# Designing a helical minibinder against MobC

A phenylalanine stands out among the leucines, isoleucines and lysines along one helical stretch of our target, molybdopterin-guanine dinucleotide biosynthesis protein MobC from Enterobacterales. Every structure and binding effect described here is computed, not measured.

Target sequence: MAAKQNKDIVVSFRLMRDEFSPFEQQIKESQLSRSAFFRKLALSKGDSINIEVKDTSKLLYLFNKSSNNINQLALKINSAHKKGIISERKYTLLLNALINIESLMKKAVEDAD

Starting binder, 86 residues: DEDEEEIEELVRRLFKLVLILIKLAVRFIKIRRRLGGGDPKKFSRFRKQARRTLKDVLEARREDDDDDDEEVVEIIEEILDELEDD

In silico complex, binder last:
């Protein structure tokens, strides 16, 4: 069975020290690695880990870091389509999803101007 | 040969990663609302766009890979709960 065949989905982003500090304490208490902690946060059922965010500018910083990872994912999807590994329909749906995710992140940090 | 197989594995993981990114975006907008930001109409449009994005990802996944990865199912259910809960 290939249940453990590959868990390595890499998501990377950068945080300022004051943005990371609240997570560092929770990570230390949980005895998880940083990767395991953020994986658990992203995969949690919503109640396991709380995020403390102090202001909107820190949210914008986190979203900008995620946007760079989205661009890298789009390049990999393009490569897979160019090689014929994924269908035209799956390619279109995945690219549209990445574009929409970036739009959602930008709207999430957009203030009520 | 092995490069092609690595790319196929990456494609299979892309659905999970895309779902994780959707969940991250939804959680951040909910945190922002808790901080007192945001226009209710903009939040409603955000939610509709997130639902459409999720539906597109699920459709893309179903075409090719109808497996019952427990982690993927949990991510999907949590996104749906987050979208209903406002």
């Amino acid at each position: 069975m290939a249940a453990k065949q590959n868990k390595d989905i890499v998501v990377s982003f950068r945080l300022m020290r004051d943005e990371f500090s609240p997570f560092e304490q929770q990570i230390k208490e949980s005895q998880l690695s940083r990767s395991a902690f953020f994986r658990k946060l992203a995969l949690s059922k919503g109640d396991s880990i709380n995020i403390e965010v102090k202001d909107t500018s820190k949210l914008l910083y986190l979203f900008n870091k995620s946007s760079n990872n989205i661009n890298q994912l789009a390049l990999k999807i393009n490569s897979a389509h160019k090689k014929g590994i994924i269908s035209e329909r799956k390619y279109t749906l995945l690219l549209n999803a990445l574009i929409n995710i970036e739009s959602l992140m930008k709207k999430a940090v957009e203030d009520a101007d | 040969d092995e490069d092609e197989e690595e790319i196929e594995e990456l494609v299979r993981r892309l659905f999970k990663l895309v779902l994780i990114l959707i969940k991250l975006a939804v959680r951040f907008i909910k945190i922002r609302r808790r901080l007192g930001g945001g226009d209710p109409k903009k939040f409603s449009r955000f939610r509709k766009q997130a639902r459409r994005t999720l539906k597109d990802v699920l459709e893309a996944r179903r075409e090719d890979d109808d497996d019952d990865d427990e982690e993927v199912v949990e991510i999907i259910e949590e996104i749906l709960d987050e979208l209903e809960d406002d």

Each trial changes the binder and compares the result with the working design, the best so far. The starting binder has no reliably modelled position on the target.

Trial 1. If p.Arg13Gln/p.Arg32Lys/p.Asp56Met goes ahead, the variant is predicted to roughly match the working design. The changes remove a positive charge and exchange another in helix 1, and remove a negative charge in helix 2. Neither design docks convincingly, so there are no contacts to compare, and the starting sequence stays.

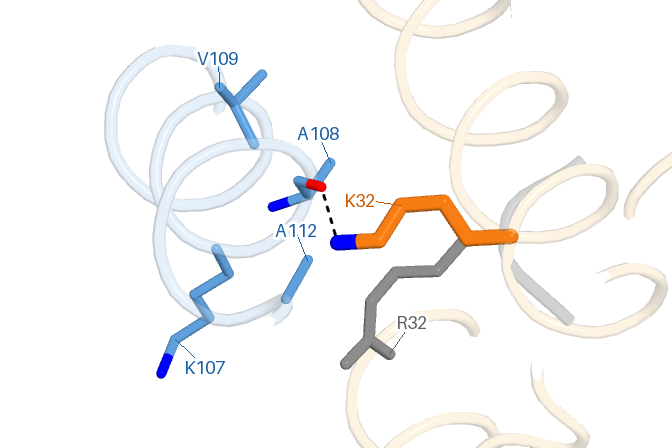
The p.Arg32Lys change near target Lys107, Ala108, Val109 and Ala112, with the old side chain gray, the new one orange and target residues blue. These views use one predicted model apiece and draw its polar contacts as dashes; the text follows the consensus of the predictions, so the two can differ.

Trial 2. The predicted effect of p.Glu78Asp on binding is about neutral. It shortens an acidic side chain in helix 3 while keeping its charge. The binder's placement remains uncertain, and the change is set aside.

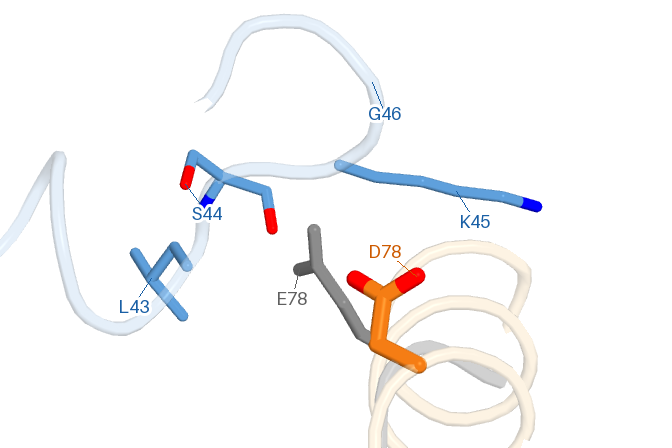
The p.Glu78Asp change with target Leu43, Ser44, Lys45 and Gly46.

Trial 3. Engineered into the working design, p.Glu63Asp leaves modelled binding much as it was. The same conservative shortening, now in a loop, again yields no dependable pose and is not kept.

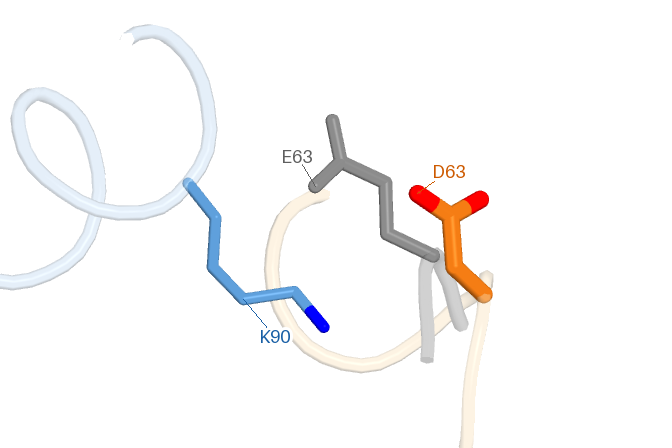
The p.Glu63Asp change beside target Lys90.

Trial 4. With p.Phe28Met, the prediction is a better binder. A credible pose appears, in which Met28 of helix 1 lies against target Phe23 and Phe38. Methionine is hydrophobic like phenylalanine but slimmer and more flexible, so it may fit where a rigid ring cannot. This variant becomes the working design.

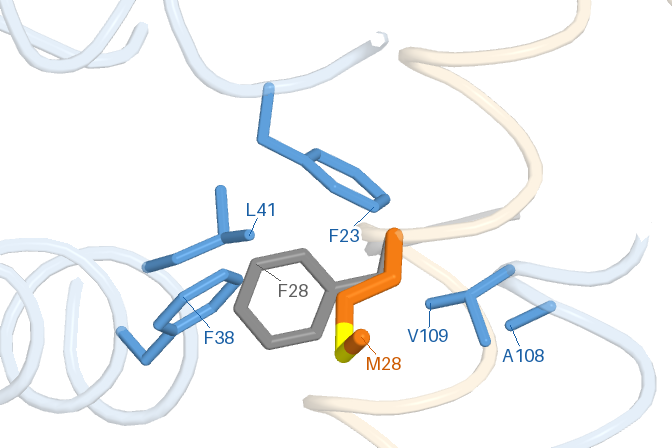
The p.Phe28Met change among target Phe23, Phe38, Leu41, Ala108 and Val109.

Trial 5. Predicted affinity after p.Leu35Glu stands about level with that of the working design. In helix 1, Leu35 has no consistent partner, and the glutamate only grazes target Val53, which may explain why a charge is tolerated. Elsewhere, binder Ile20 meets target Ala42 and binder Arg27 hydrogen-bonds to target Ser44, without evident benefit. Leu35 stays.

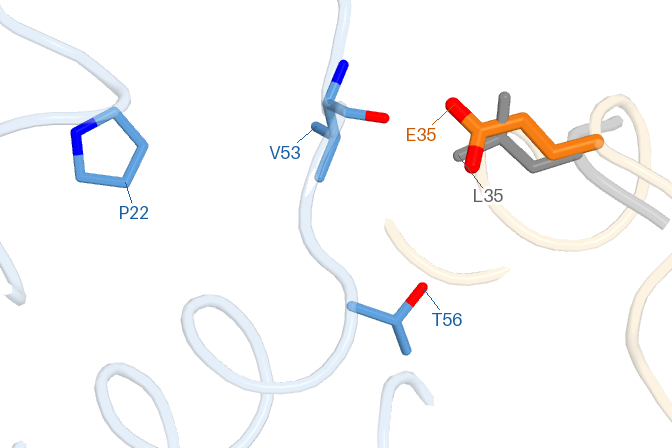
The p.Leu35Glu change near target Pro22, Val53 and Thr56.

Trial 6. According to the prediction, p.Glu8Ser/p.Ala25Ile/p.Arg27Tyr makes the binder worse at holding the target. All three lie in helix 1. Beforehand, Glu8 brushes target Ile85, Ala25 nestles against target Leu104 and Met105, and Arg27 hydrogen-bonds to the target backbone at Leu41 and Ser44. Afterward, the pose is unresolved. Isoleucine may crowd a space suited to alanine, or tyrosine may fail to replace arginine's bonds, but the trial cannot separate these causes. The set is dropped.

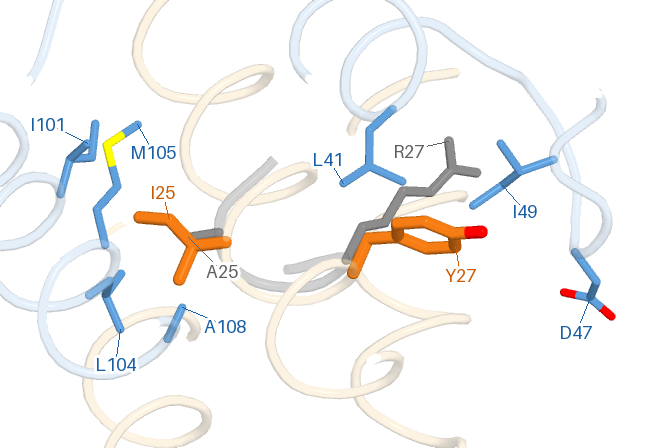
The p.Arg27Tyr and p.Ala25Ile changes with target Leu41, Ile101, Leu104 and Met105.

Trial 7. If p.Arg32Leu is made, the working design is expected to remain the better binder. Arg32, in helix 1, rests on target Val109 and Asp111 and hydrogen-bonds to the backbone of Glu110. With leucine, no reliable pose remains. A long side chain with a polar tip probably suits this acidic end of the target, and leucine cannot donate that bond. Arg32 is retained.

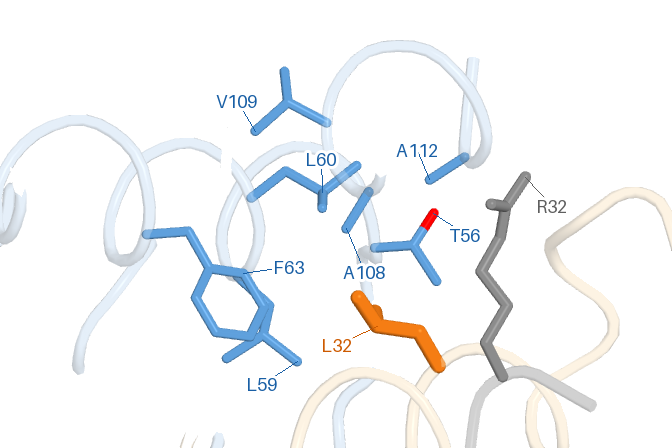
The p.Arg32Leu change near target Leu59, Phe63, Ala108 and Val109.

Trial 8. The computed effect of p.Arg13Gln alone is roughly neutral. Arg13, in helix 1, hydrogen-bonds to the backbone of target Lys7 and leans on Ile9, whereas glutamine just skims target Leu59. Binder Leu17 also loses target Val11, while binder Ala60 gains target Lys90. These contacts with the target's N-terminus seem dispensable. The working design stands.

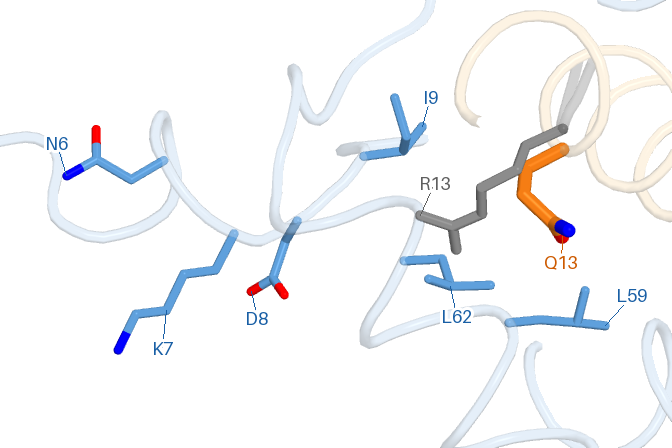
The p.Arg13Gln change with target Lys7, Ile9, Leu59 and Leu62.

Trial 9. Introduced together, p.Glu6Lys/p.Leu10Tyr/p.Val18Phe greatly loosen predicted binding. In helix 1, Glu6 has no lasting contact, but Leu10 sits against target Lys76 and Val18 against target Ile101. The variant has no trustworthy pose. Aromatic rings may be too bulky for this face of the helix, although the charge reversal could also contribute. None is kept.

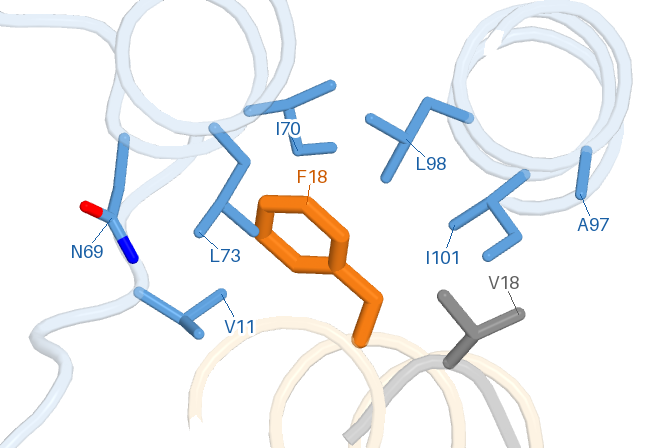
The p.Val18Phe change among target Ile70, Leu73, Leu98 and Ile101.

Trial 10. For p.Leu17Gly/p.Asp56Leu/p.Glu63Leu, the forecast is a worse binder. Leu17 in helix 1 covers target Val11 and Leu73, and Asp56 in helix 2 touches target Leu93. The loop residue Glu63 hydrogen-bonds to target Ser87 and lies along Arg89 and Lys90. The variant no longer docks with confidence. Glycine removes packing and tends to weaken helices, while the leucines remove acids near a basic patch; either could matter. The set is discarded.

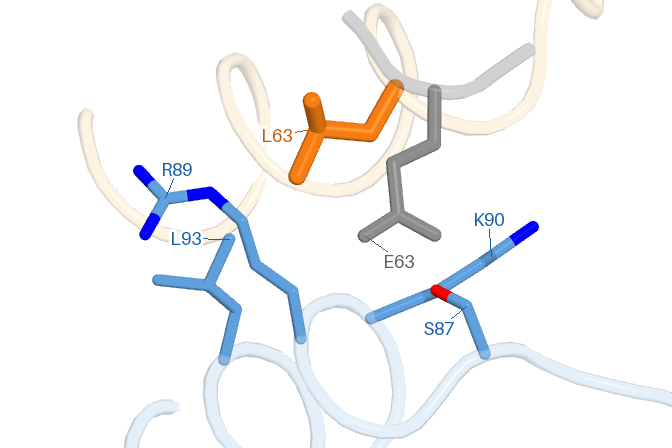
The p.Glu63Leu change with target Ser87, Arg89, Lys90 and Leu93.

Trial 11. Modelled affinity after p.Glu78Thr is about level with the working design's. Glu78 in helix 3 rests against target Lys45, which the shorter, neutral threonine scarcely reaches. Binder Leu14 gains target Ile9, and binder Leu10 loses target Lys76. With aspartate also neutral earlier, position 78 appears to matter little. Glu78 stays.

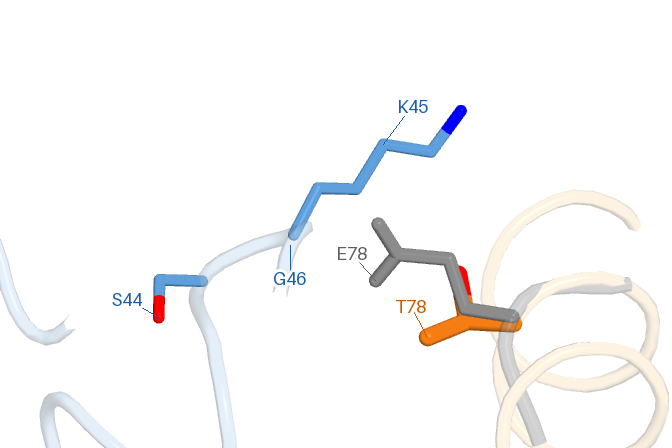
The p.Glu78Thr change beside target Ser44, Lys45 and Gly46.

Trial 12. According to the prediction, p.Ile7Arg/p.Phe15Tyr/p.Asp81Ser makes the binder far better at holding the target. In helix 1, Ile7 touches target Ala80, Lys83 and Ile85, while arginine keeps only Ile85. Tyr15 preserves phenylalanine's packing on target Lys90 and Leu94 and adds a hydrogen bond to Lys90, as its hydroxyl allows. Position 81, in helix 3, makes no steady contact in either form.

The binder also shifts: its Val18 reaches target Leu73, and its Met28 reaches target Leu59 and Met105. Binder Leu10, Leu14 and Leu17 give up target Lys76, Leu73 and Val11, respectively. The new hydrogen bond and the reseating may both help, but no single change can be credited. All three enter the working design.

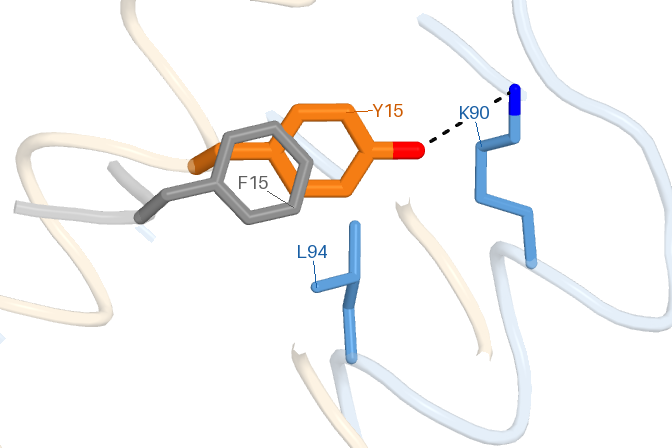
The p.Phe15Tyr change with target Lys90 and Leu94.

Trial 13. If p.Ala50Arg goes ahead, the working design is predicted to keep the advantage. Ala50 in helix 2 lightly touches target Leu104, and arginine packs on it more fully. Binder Ile29 gains target Ala108, and binder Arg32 bonds to the backbone of target Asp111. These gains do not explain the decline, though placing a charge against leucine may carry a cost. Ala50 stays.

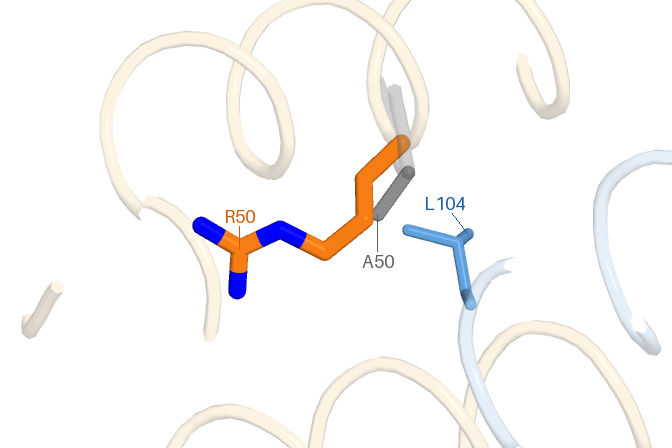
The p.Ala50Arg change beside target Leu104.

Trial 14. The effect of p.Asp64Ile on computed binding is about neutral. The loop aspartate forms a salt bridge with target Lys90, which isoleucine merely brushes. Binder Ala60 also loses Lys90, and binder Arg27 approaches the similarly charged target Lys58. The bridge seems to contribute little, as is common where water competes for the charges. Asp64 remains.

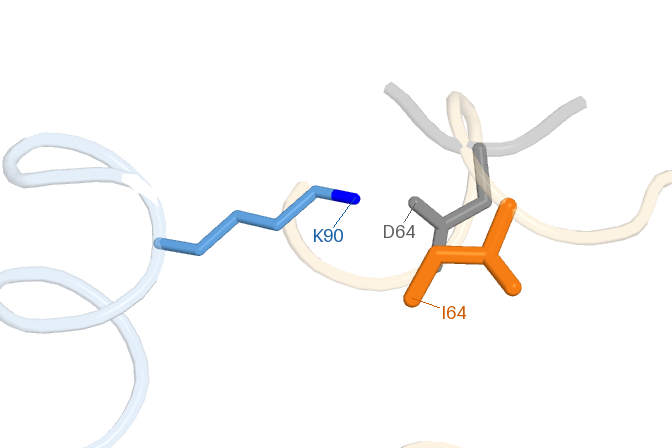
The p.Asp64Ile change beside target Lys90.

Trial 15. Built into the working design, p.Lys42Asn/p.Thr53Phe/p.Ala60Tyr sharply weakens predicted binding. All three lie in helix 2. Lys42 has no steady partner, whereas asparagine hydrogen-bonds to target Ser103 and touches Leu104 and Lys107. Thr53 meets target Ala97, Asn100 and Ile101, but phenylalanine sits on Leu93, Leu94 and Ala97. Ala60 meets target Lys90, Leu93 and Leu94, and tyrosine keeps only Lys90.

The pose moves, bringing binder Pro40 and Phe43 onto target Leu104 but separating binder Val18, Ala25 and Phe46 from target Leu73, Leu104 and Lys107, respectively. The large rings plausibly force the helices out of register, though no change is tested alone. The set is dropped.

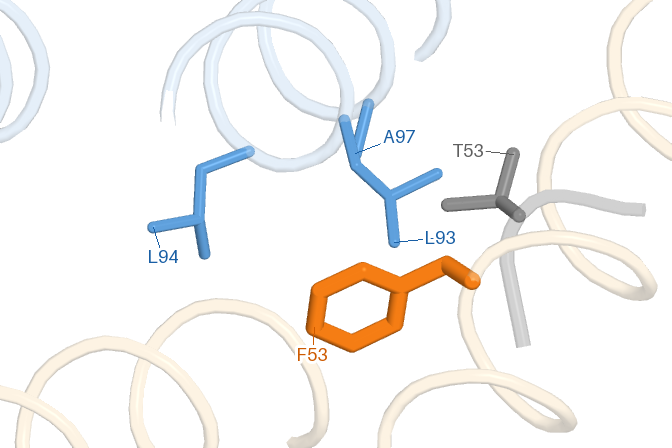
The p.Thr53Phe change with target Leu93, Leu94 and Ala97.

Trial 16. With p.Arg7Asn, the model gives a better binder. Both residues pack on target Ile85 from helix 1, and binder Thr53 loses target Ile101, so the contacts offer no clear explanation. Removing a positive charge near target Lys83 might help. The change is kept.

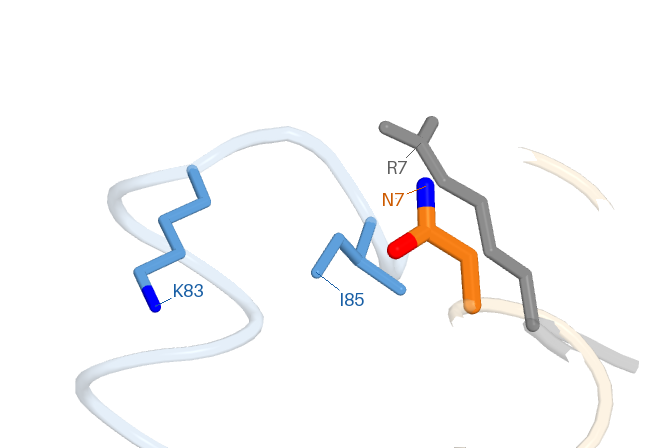
The p.Arg7Asn change near target Lys83 and Ile85.

This last design is the best overall. It carries p.Ile7Asn/p.Phe15Tyr/p.Phe28Met/p.Asp81Ser, has a confidently modelled interface, and is predicted to bind far better than the start.

Final binder: DEDEEENEELVRRLYKLVLILIKLAVRMIKIRRRLGGGDPKKFSRFRKQARRTLKDVLEARREDDDDDDEEVVEIIEEILSELEDD

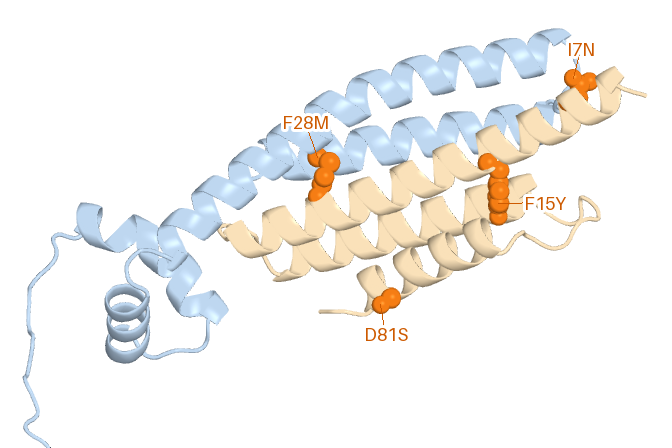
The final complex, with the target pale blue, the binder pale orange and side chains that differ from the start shown as orange spheres.

What does MobC want from a binder? The predictions favor a hydrophobic stripe along helix 1. Binder Leu14, Leu17, Val18, Leu21 and Ile22 together cover target Ile70, Leu73, Ile77 and Ile101, while binder Leu24, Ala25 and Ile29 meet target Leu62, Leu104, Met105 and Ala108. Position 28 favors flexible methionine over phenylalanine, finally lying among target Leu59, Leu62, Phe63, Met105 and Ala108. Helix 2 adds compact side chains, with Thr53 at target Ala97 and Ala60 at target Leu93.

Polar residues border this core. Binder Arg32 and Lys42 pair with target Asp111, binder Arg34 with target Asp55, and binder Glu59 with target Arg89, while binder Gln49 hydrogen-bonds to target Ser103 and Lys107. Of these positions, only 32 was tested alone, and it favors arginine over leucine. Position 7 favors neutral asparagine over arginine. Tyr15 arrives in a favorable set but is not among the final contacts, so its role is uncertain.

The predictions argue against arginine at position 50. More tentatively, because the changes came in groups, they also discourage glycine at 17 and added bulk at 18, 25, 53 and 60.